The target is pyridoxal 5'-phosphate synthase subunit PdxT.

Target sequence: MSFPRVGVLALQGDTREHLTALREAGADSMPVRRRGELDEVDALVIPGGESTTISHLLLDCELLEPLRARLADGLPAYGACTGMILLASEILDAGVCGREALPLGAIDITVRRNAFGRQVDSFEGDIGFAGLVDPVRAVFIRAPWVERAGDGVQVLAQAAGHAVAVRQGSMLATAFHPEMTSDRRIHQLFVDIVNGIA

Starting minibinder sequence: MKPEDFPFYEDDPNPQLVLKDDDGNFYILEIVREDGGDSYYYRNLFDDDPIEITADDVEKLKDFKLFFEDEEYKKLFKYVLEEVLKR

Structure prediction before any mutation:
Amino acid sequence: MSFPRVGVLALQGDTREHLTALREAGADSMPVRRRGELDEVDALVIPGGESTTISHLLLDCELLEPLRARLADGLPAYGACTGMILLASEILDAGVCGREALPLGAIDITVRRNAFGRQVDSFEGDIGFAGLVDPVRAVFIRAPWVERAGDGVQVLAQAAGHAVAVRQGSMLATAFHPEMTSDRRIHQLFVDIVNGIA
Amino acid sequence: MKPEDFPFYEDDPNPQLVLKDDDGNFYILEIVREDGGDSYYYRNLFDDDPIEITADDVEKLKDFKLFFEDEEYKKLFKYVLEEVLKR
Repeated sequence: MSFPRVGVLALQGDTREHLTALREAGADSMPVRRRGELDEVDALVIPGGESTTISHLLLDCELLEPLRARLADGLPAYGACTGMILLASEILDAGVCGREALPLGAIDITVRRNAFGRQVDSFEGDIGFAGLVDPVRAVFIRAPWVERAGDGVQVLAQAAGHAVAVRQGSMLATAFHPEMTSDRRIHQLFVDIVNGIA
Repeated sequence: MKPEDFPFYEDDPNPQLVLKDDDGNFYILEIVREDGGDSYYYRNLFDDDPIEITADDVEKLKDFKLFFEDEEYKKLFKYVLEEVLKR
């Protein structure tokens, strides 16, 4: 038996915390920057960063359509913050300088970018998370929220009256950053999804 | 440096710029903000680890083009290169 190979998309943004969290959760984690690496992973984590920049780098590096194809073919994926934005079917609000981000369309959600941060750039708090006994410490940094969730989407957590964690099949997304804490339960949940036991 | 001095970015506590050289290679320039001040790093897109930008690197980097050429990004890039040269 081998550990699942879980890639972390590493074009732009911070990847190290996710690589560490995945290793601690029992995955063989690696950065993904090239098509060959994307083809070799069993699952993908999309970290925080800037959604317009990451999606346009995916396009220019000829990774956007291969990634969409792998997701449509059932590649498990977890998106944190920006990763939730990119996994969505629809993205509200203009990004950097009014440019449109290019969604991956893997989760039937509409997200609003930078929804909490108009008055406050970041905050954290304890929130309930479906399937976990104790609350999670959620770190929100210019975070999105889910404006709309389709029929096949399970809401796992809410904050300020909005969905901030969702699951659809083997796709997981959080508006917040579990990788910025020592709590590995969400990364463990994703690894369990990849292994077919959650 | 105040948050309004940087281009708007989502969820990333360390601002990043994407640069492109004449050969079409992409580079990530990162501003790492800490209590003692800012540090500046860059890496080729396909490299795992960034290296800290030195004054010698400024001569190379100053000729790179921004991936997004908005005035806010131009100002930030100029600011970073000037700060490195002050060291």

All structures and effects on binding described here are computed, and none has been tested experimentally.

## Trial 1: Positions 11, 48 and 67

The starting binder, our first parent, receives asparagine in place of Asp11 and glutamine in place of both Asp48 and Phe67. Asp11 hydrogen-bonds to target Gly49 and Thr82, Asp48 forms a salt bridge with target Arg33, and Phe67 rests against target His56, Leu57 and Asp60.

The modelled interaction gets much weaker. Those hydrogen bonds and the bridge disappear, and Gln67 finds no stable partner. Any of these losses could contribute.

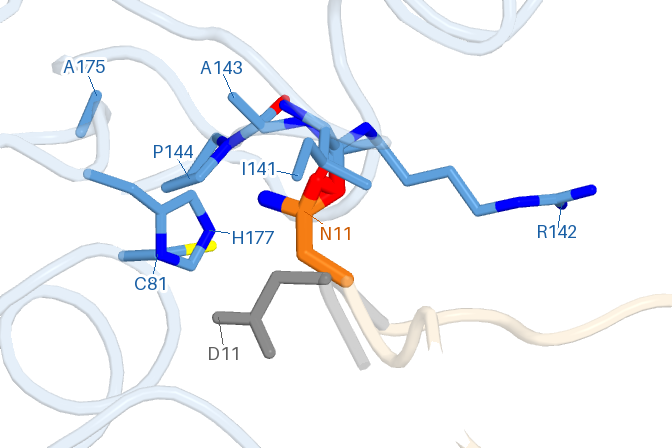
Asparagine (orange) in place of Asp11 (gray), with target residues including Cys81, Ile141 and His177 in blue. Throughout, dashed lines are the polar contacts of just the one model drawn; the text counts only contacts that most of the models share.

## Trial 2: Positions 8 and 72

Tryptophan goes in place of Phe8, which has no lasting target contact, and aspartate in place of Glu72, which touches target Cys97.

This pair is expected to reduce affinity. Trp8 reaches target Cys97 while the shorter Asp72 lets go. Binder Glu10 also loses hydrogen bonds to target Ser51, so loop rearrangement may outweigh the new contacts.

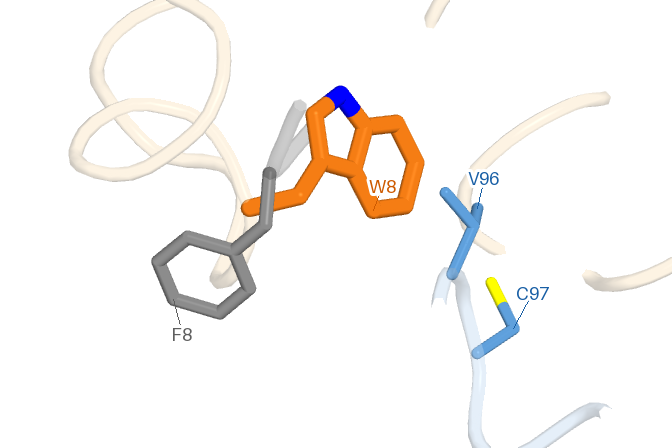
Tryptophan in place of Phe8, with target Val96 and Cys97.

## Trial 3: Positions 12, 18 and 45

The mutations are alanine in place of both Asp12 and Val18, and lysine in place of Leu45. Asp12 only grazes the target, whereas Val18 and Leu45 meet target Leu57 and Leu11, respectively.

The variant is expected to be a much weaker binder. Ala18 hardly reaches target Leu57, and Lys45 leaves target Leu11 for Cys61. Poorer cover of two hydrophobic side chains is a plausible cause.

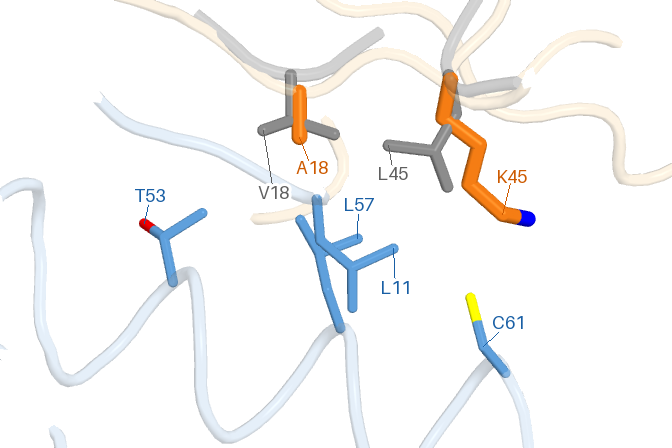
Lysine in place of Leu45 and alanine in place of Val18, with target Leu11, Thr53, Leu57 and Cys61.

## Trial 4: Positions 8 and 43

Histidine goes in place of the noncontacting Phe8, and leucine in place of Arg43, a strand residue that hydrogen-bonds to the backbone of target Leu11 near target Arg33.

By the model, binding becomes less likely. The binder shifts, His8 brushes the target and Leu43 has no steady contact. Leucine removes a like-charge pairing, but its side chain cannot hydrogen-bond; its effect cannot be separated from that of His8.

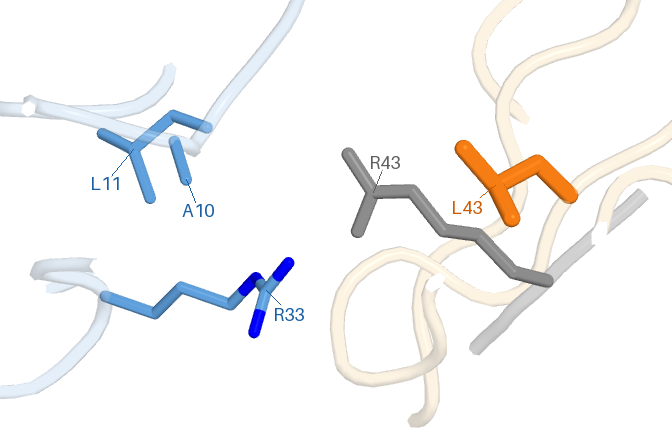
Leucine in place of Arg43, with target Ala10, Leu11 and Arg33.

## Trial 5: Positions 9, 67 and 68

This trial puts serine in place of Tyr9, tyrosine in place of Phe67 and valine in place of Phe68. Tyr9 touches target Arg142, and both phenylalanines lie against the target helix around His56.

Expected affinity is about unchanged. Tyr67 keeps the ring contacts and adds hydrogen bonds to target Asp60 and the helix backbone. Ser9 loses contact and Val68 moves to target Cys97, so gains and losses may cancel. The parent stays.

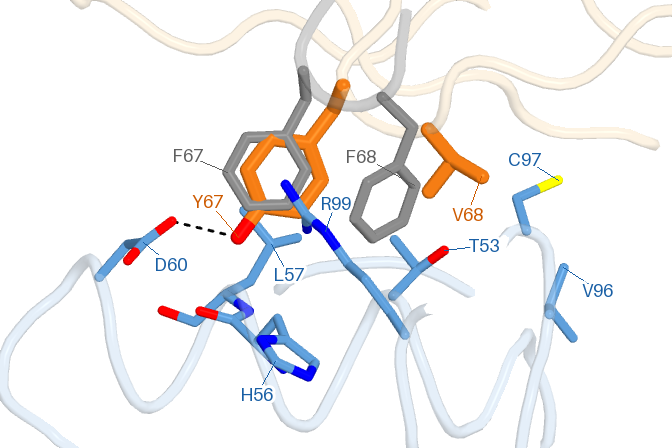
Tyrosine in place of Phe67 and valine in place of Phe68, with target His56, Leu57, Asp60 and Cys97.

## Trial 6: Positions 8, 47 and 67

The binder takes isoleucine in place of Phe8, tyrosine in place of Asp47 and aspartate in place of Phe67. Of these, only Phe67 has substantial contact, on the target helix.

This variant is far less likely to bind, by the model. It cannot be placed reliably, so no new contacts can be read. Exchanging a ring for a negative charge beside target Asp60 may be unfavorable.

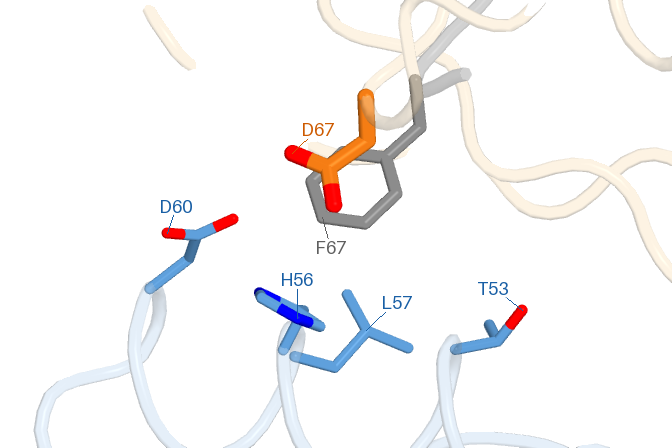
Aspartate in place of Phe67, with target Thr53, His56, Leu57 and Asp60.

## Trial 7: Positions 43, 48 and 72

Alanine goes in place of Arg43, arginine in place of Asp48 and aspartate in place of Glu72. The original residues contact target Leu11, Arg33 and Cys97, respectively.

The modelled interaction gets weaker. Ala43 and Asp72 disengage. Arg48 hydrogen-bonds to the target backbone at Ala10 and Leu11, but sets a positive charge beside target Arg33, probably turning attraction into repulsion.

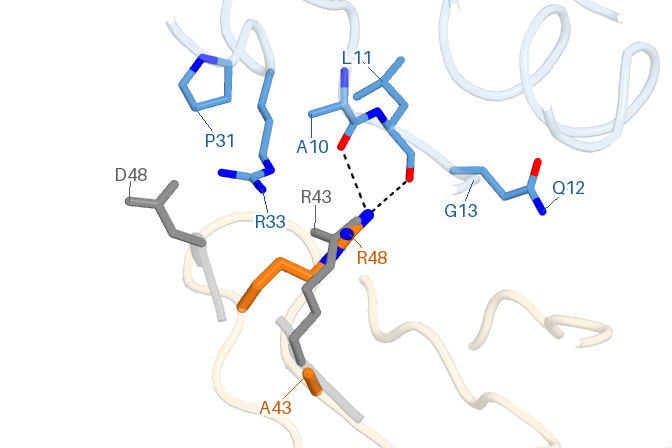
Arginine in place of Asp48 and alanine in place of Arg43, with target Ala10, Leu11 and Arg33.

## Trial 8: Positions 8 and 47

Serine goes in place of the noncontacting Phe8, and tyrosine in place of Asp47, which skims target Arg33.

The result is expected to be a weaker binder. Both new residues make only marginal contact, which explains little. The cost may be indirect, since binder Arg43 and Asp49 lose their bonds to target Leu11 and Arg16.

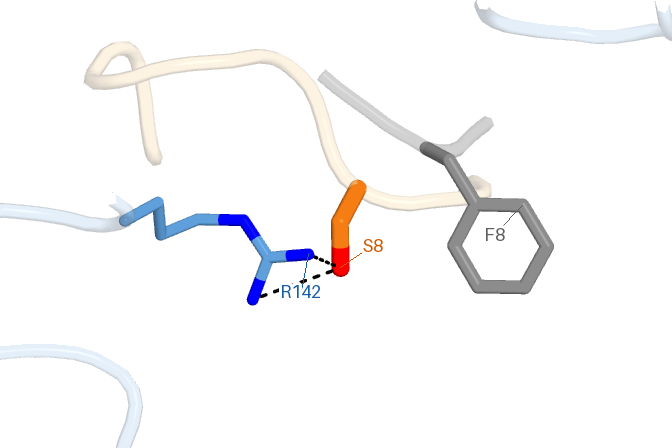
Serine in place of Phe8, with target Arg142.

## Trial 9: Positions 9 and 67

Here histidine stands in place of Tyr9, which touches target Arg142, and serine in place of Phe67, which covers target His56, Leu57 and Asp60.

The mutations are expected to reduce affinity sharply. His9 meets target Arg113, while Ser67 scarcely reaches target Asp60. Serine is probably too small to replace the ring, although His9 may share responsibility.

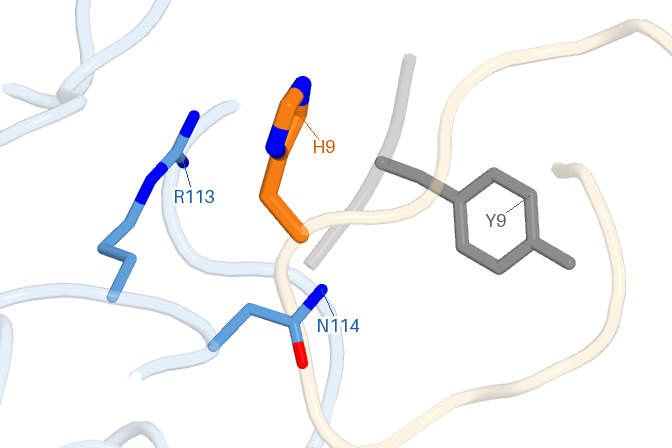
Histidine in place of Tyr9, with target Arg113 and Asn114 and the parent overlaid on the new pose.

## Trial 10: Positions 10, 45 and 46

The mutations are aspartate in place of Glu10, valine in place of Leu45 and glutamine in place of Phe46. Glu10 bonds to target Ser51 and Arg113, Leu45 touches target Leu11, and Phe46 lies against target Arg33 and Arg34.

The modelled interaction holds roughly steady, and the parent stays. Asp10 still bonds to target Ser51, Val45 covers target Leu11 and Leu57, and Gln46 hydrogen-bonds with target Arg33 and Arg34. Each replacement seems to preserve enough of the old role.

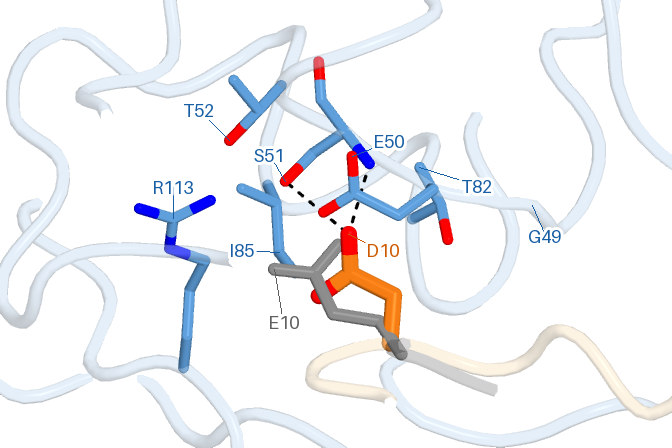
Aspartate in place of Glu10, with target Glu50, Ser51 and Arg113.

## Trial 11: Positions 11 and 68

Asparagine in place of Asp11 returns, with isoleucine in place of Phe68. Asp11 bonds to target Gly49 and Thr82; Phe68 touches target Thr52, Thr53, His56 and Arg99.

By the model, binding is about as likely as before, and neither mutation is kept. Asn11 forms hydrogen bonds to the target backbone, and Ile68 meets target Val96 and Arg99. This tolerance suggests that the loss in trial 1 owes more to positions 48 or 67.

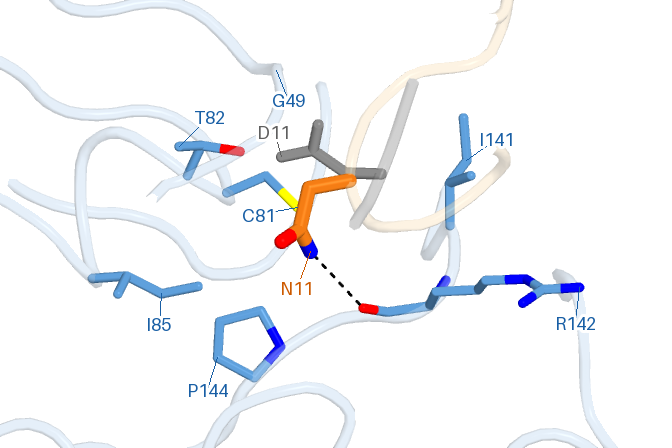
Asparagine in place of Asp11, with target Gly49, Cys81, Thr82 and Ile141.

## Trial 12: Positions 61 and 68

Phenylalanine goes in place of Leu61, a binder helix residue without steady target contact, and glutamate in place of Phe68, which lies against the target helix and Arg99.

This design is expected to be a stronger binder and becomes the parent. Glu68 touches target Thr53, and binder Phe67 and Glu69 gain contacts with target Arg99, though binder Asp11 loses hydrogen bonds. The loop may settle better, or Phe61, still off the interface, may act through the fold. Neither mutation is tested alone.

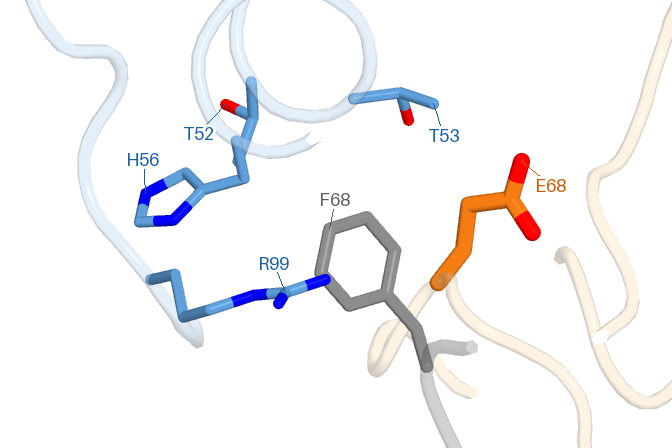
Glutamate in place of Phe68, with target Thr52, Thr53, His56 and Arg99.

## Trial 13: Positions 43, 46 and 67

The new parent receives leucine in place of Arg43, tryptophan in place of Phe46 and tyrosine in place of Phe67. Arg43 now bonds to the backbone of target Ala10, Phe46 touches target Arg33 and Arg34, and Phe67 spans the target helix and Arg99.

The modelled interaction gets much weaker. Tyr67 adds hydrogen bonds, but Leu43 makes none, and both Trp46 and binder Leu45 lose interactions with target Arg33. Disruption around that arginine is the likelier cause.

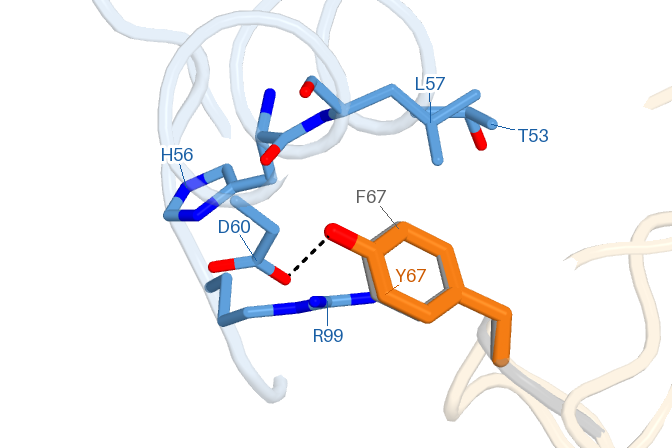
Tyrosine in place of Phe67, with target His56, Leu57, Asp60 and Arg99.

## Trial 14: Positions 9, 31 and 67

Serine goes in place of Tyr9, valine in place of Ile31 and tyrosine in place of Phe67. Tyr9 now only grazes target Arg142, Ile31 is off the interface, and Phe67 covers the target helix.

The combination is expected to enhance affinity and becomes the parent. Tyr67 hydrogen-bonds to target Asp60 and the backbone of target His56 and Leu57, while binder Asp12 gains a salt bridge with target Arg142. A ring bearing a hydroxyl seems to suit this partly polar surface, although the noncontacting Ser9 and Val31 may help indirectly.

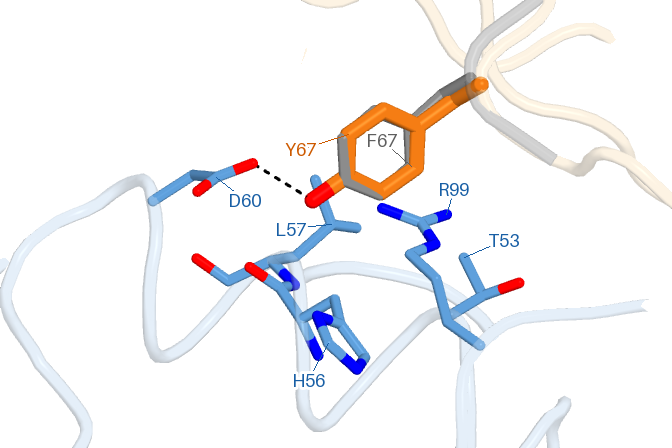
Tyrosine in place of Phe67, with target Thr53, His56, Leu57, Asp60 and Arg99.

## Trial 15: Positions 7, 16 and 67

This trial puts alanine in place of Pro7, asparagine in place of Gln16 and methionine in place of Tyr67. Pro7 brushes target Arg142, Gln16 bonds to the backbone of target Gly13, and Tyr67 grips the target helix.

Binding is less likely, by the model. The binder shifts: Ala7 meets target Val96, Asn16 moves to target Thr53, and Met67 touches only target Asp60. Losing both ring and hydroxyl probably contributes.

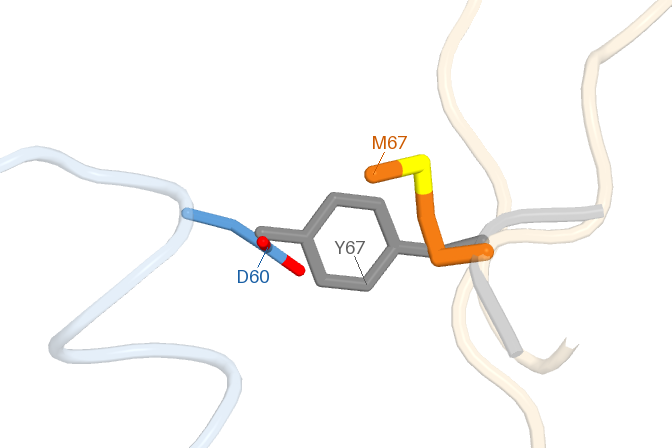
Methionine in place of Tyr67, with target Asp60 and the parent overlaid on the new pose.

## Trial 16: Positions 26, 72 and 73

Methionine goes in place of Phe26, lysine in place of Glu72 and arginine in place of Tyr73. Phe26 covers target Leu57, Asp60 and Cys61, Glu72 now lacks steady contact, and Tyr73 skims target Glu50.

Expected affinity hardly changes, so the parent stays. Met26 retains only target Leu57, Lys72 remains unengaged, and Arg73 forms a salt bridge with target Glu50 that may offset the lost packing.

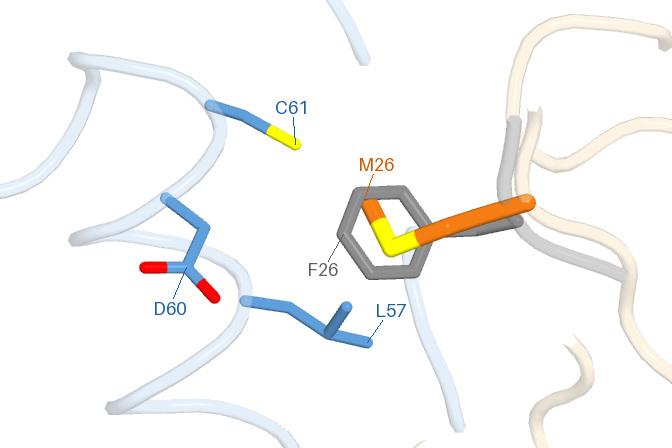
Methionine in place of Phe26, with target Leu57, Asp60 and Cys61.

## What the predictions favor

The best design comes from trial 14. It carries Ser9, Val31, Phe61, Tyr67 and Glu68, has a confidently modelled interface, and is expected to be a stronger binder than the start.

Final sequence: MKPEDFPFSEDDPNPQLVLKDDDGNFYILEVVREDGGDSYYYRNLFDDDPIEITADDVEKFKDFKLYEEDEEYKKLFKYVLEEVLKR

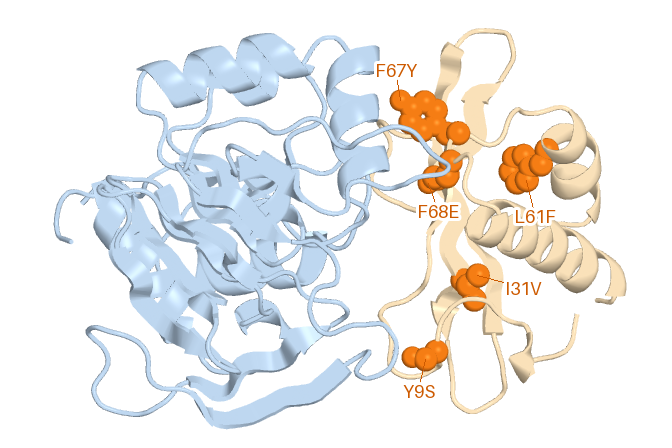
The final complex, with the target pale blue, the binder pale orange and side chains that differ from the start as orange spheres.

The predictions favor an aromatic ring at binder position 67, particularly tyrosine, against target His56, Leu57 and Asp60. They also favor hydrophobic side chains at binder positions 18, 26 and 45 to cover target Leu57 and Leu11. Position 68 needs no ring and accommodates glutamate.

Around this core, the favored polar contacts join binder Asp48 and Asp12 to target Arg33 and Arg142, and binder Gln16 and Arg43 to the target backbone. The predictions argue against nonaromatic residues at binder position 67, alanine at 18, positive charge at 45 or 48, and replacing Arg43 or Phe8, though direct contacts do not explain the last. Because every trial combines mutations, each preference remains an inference.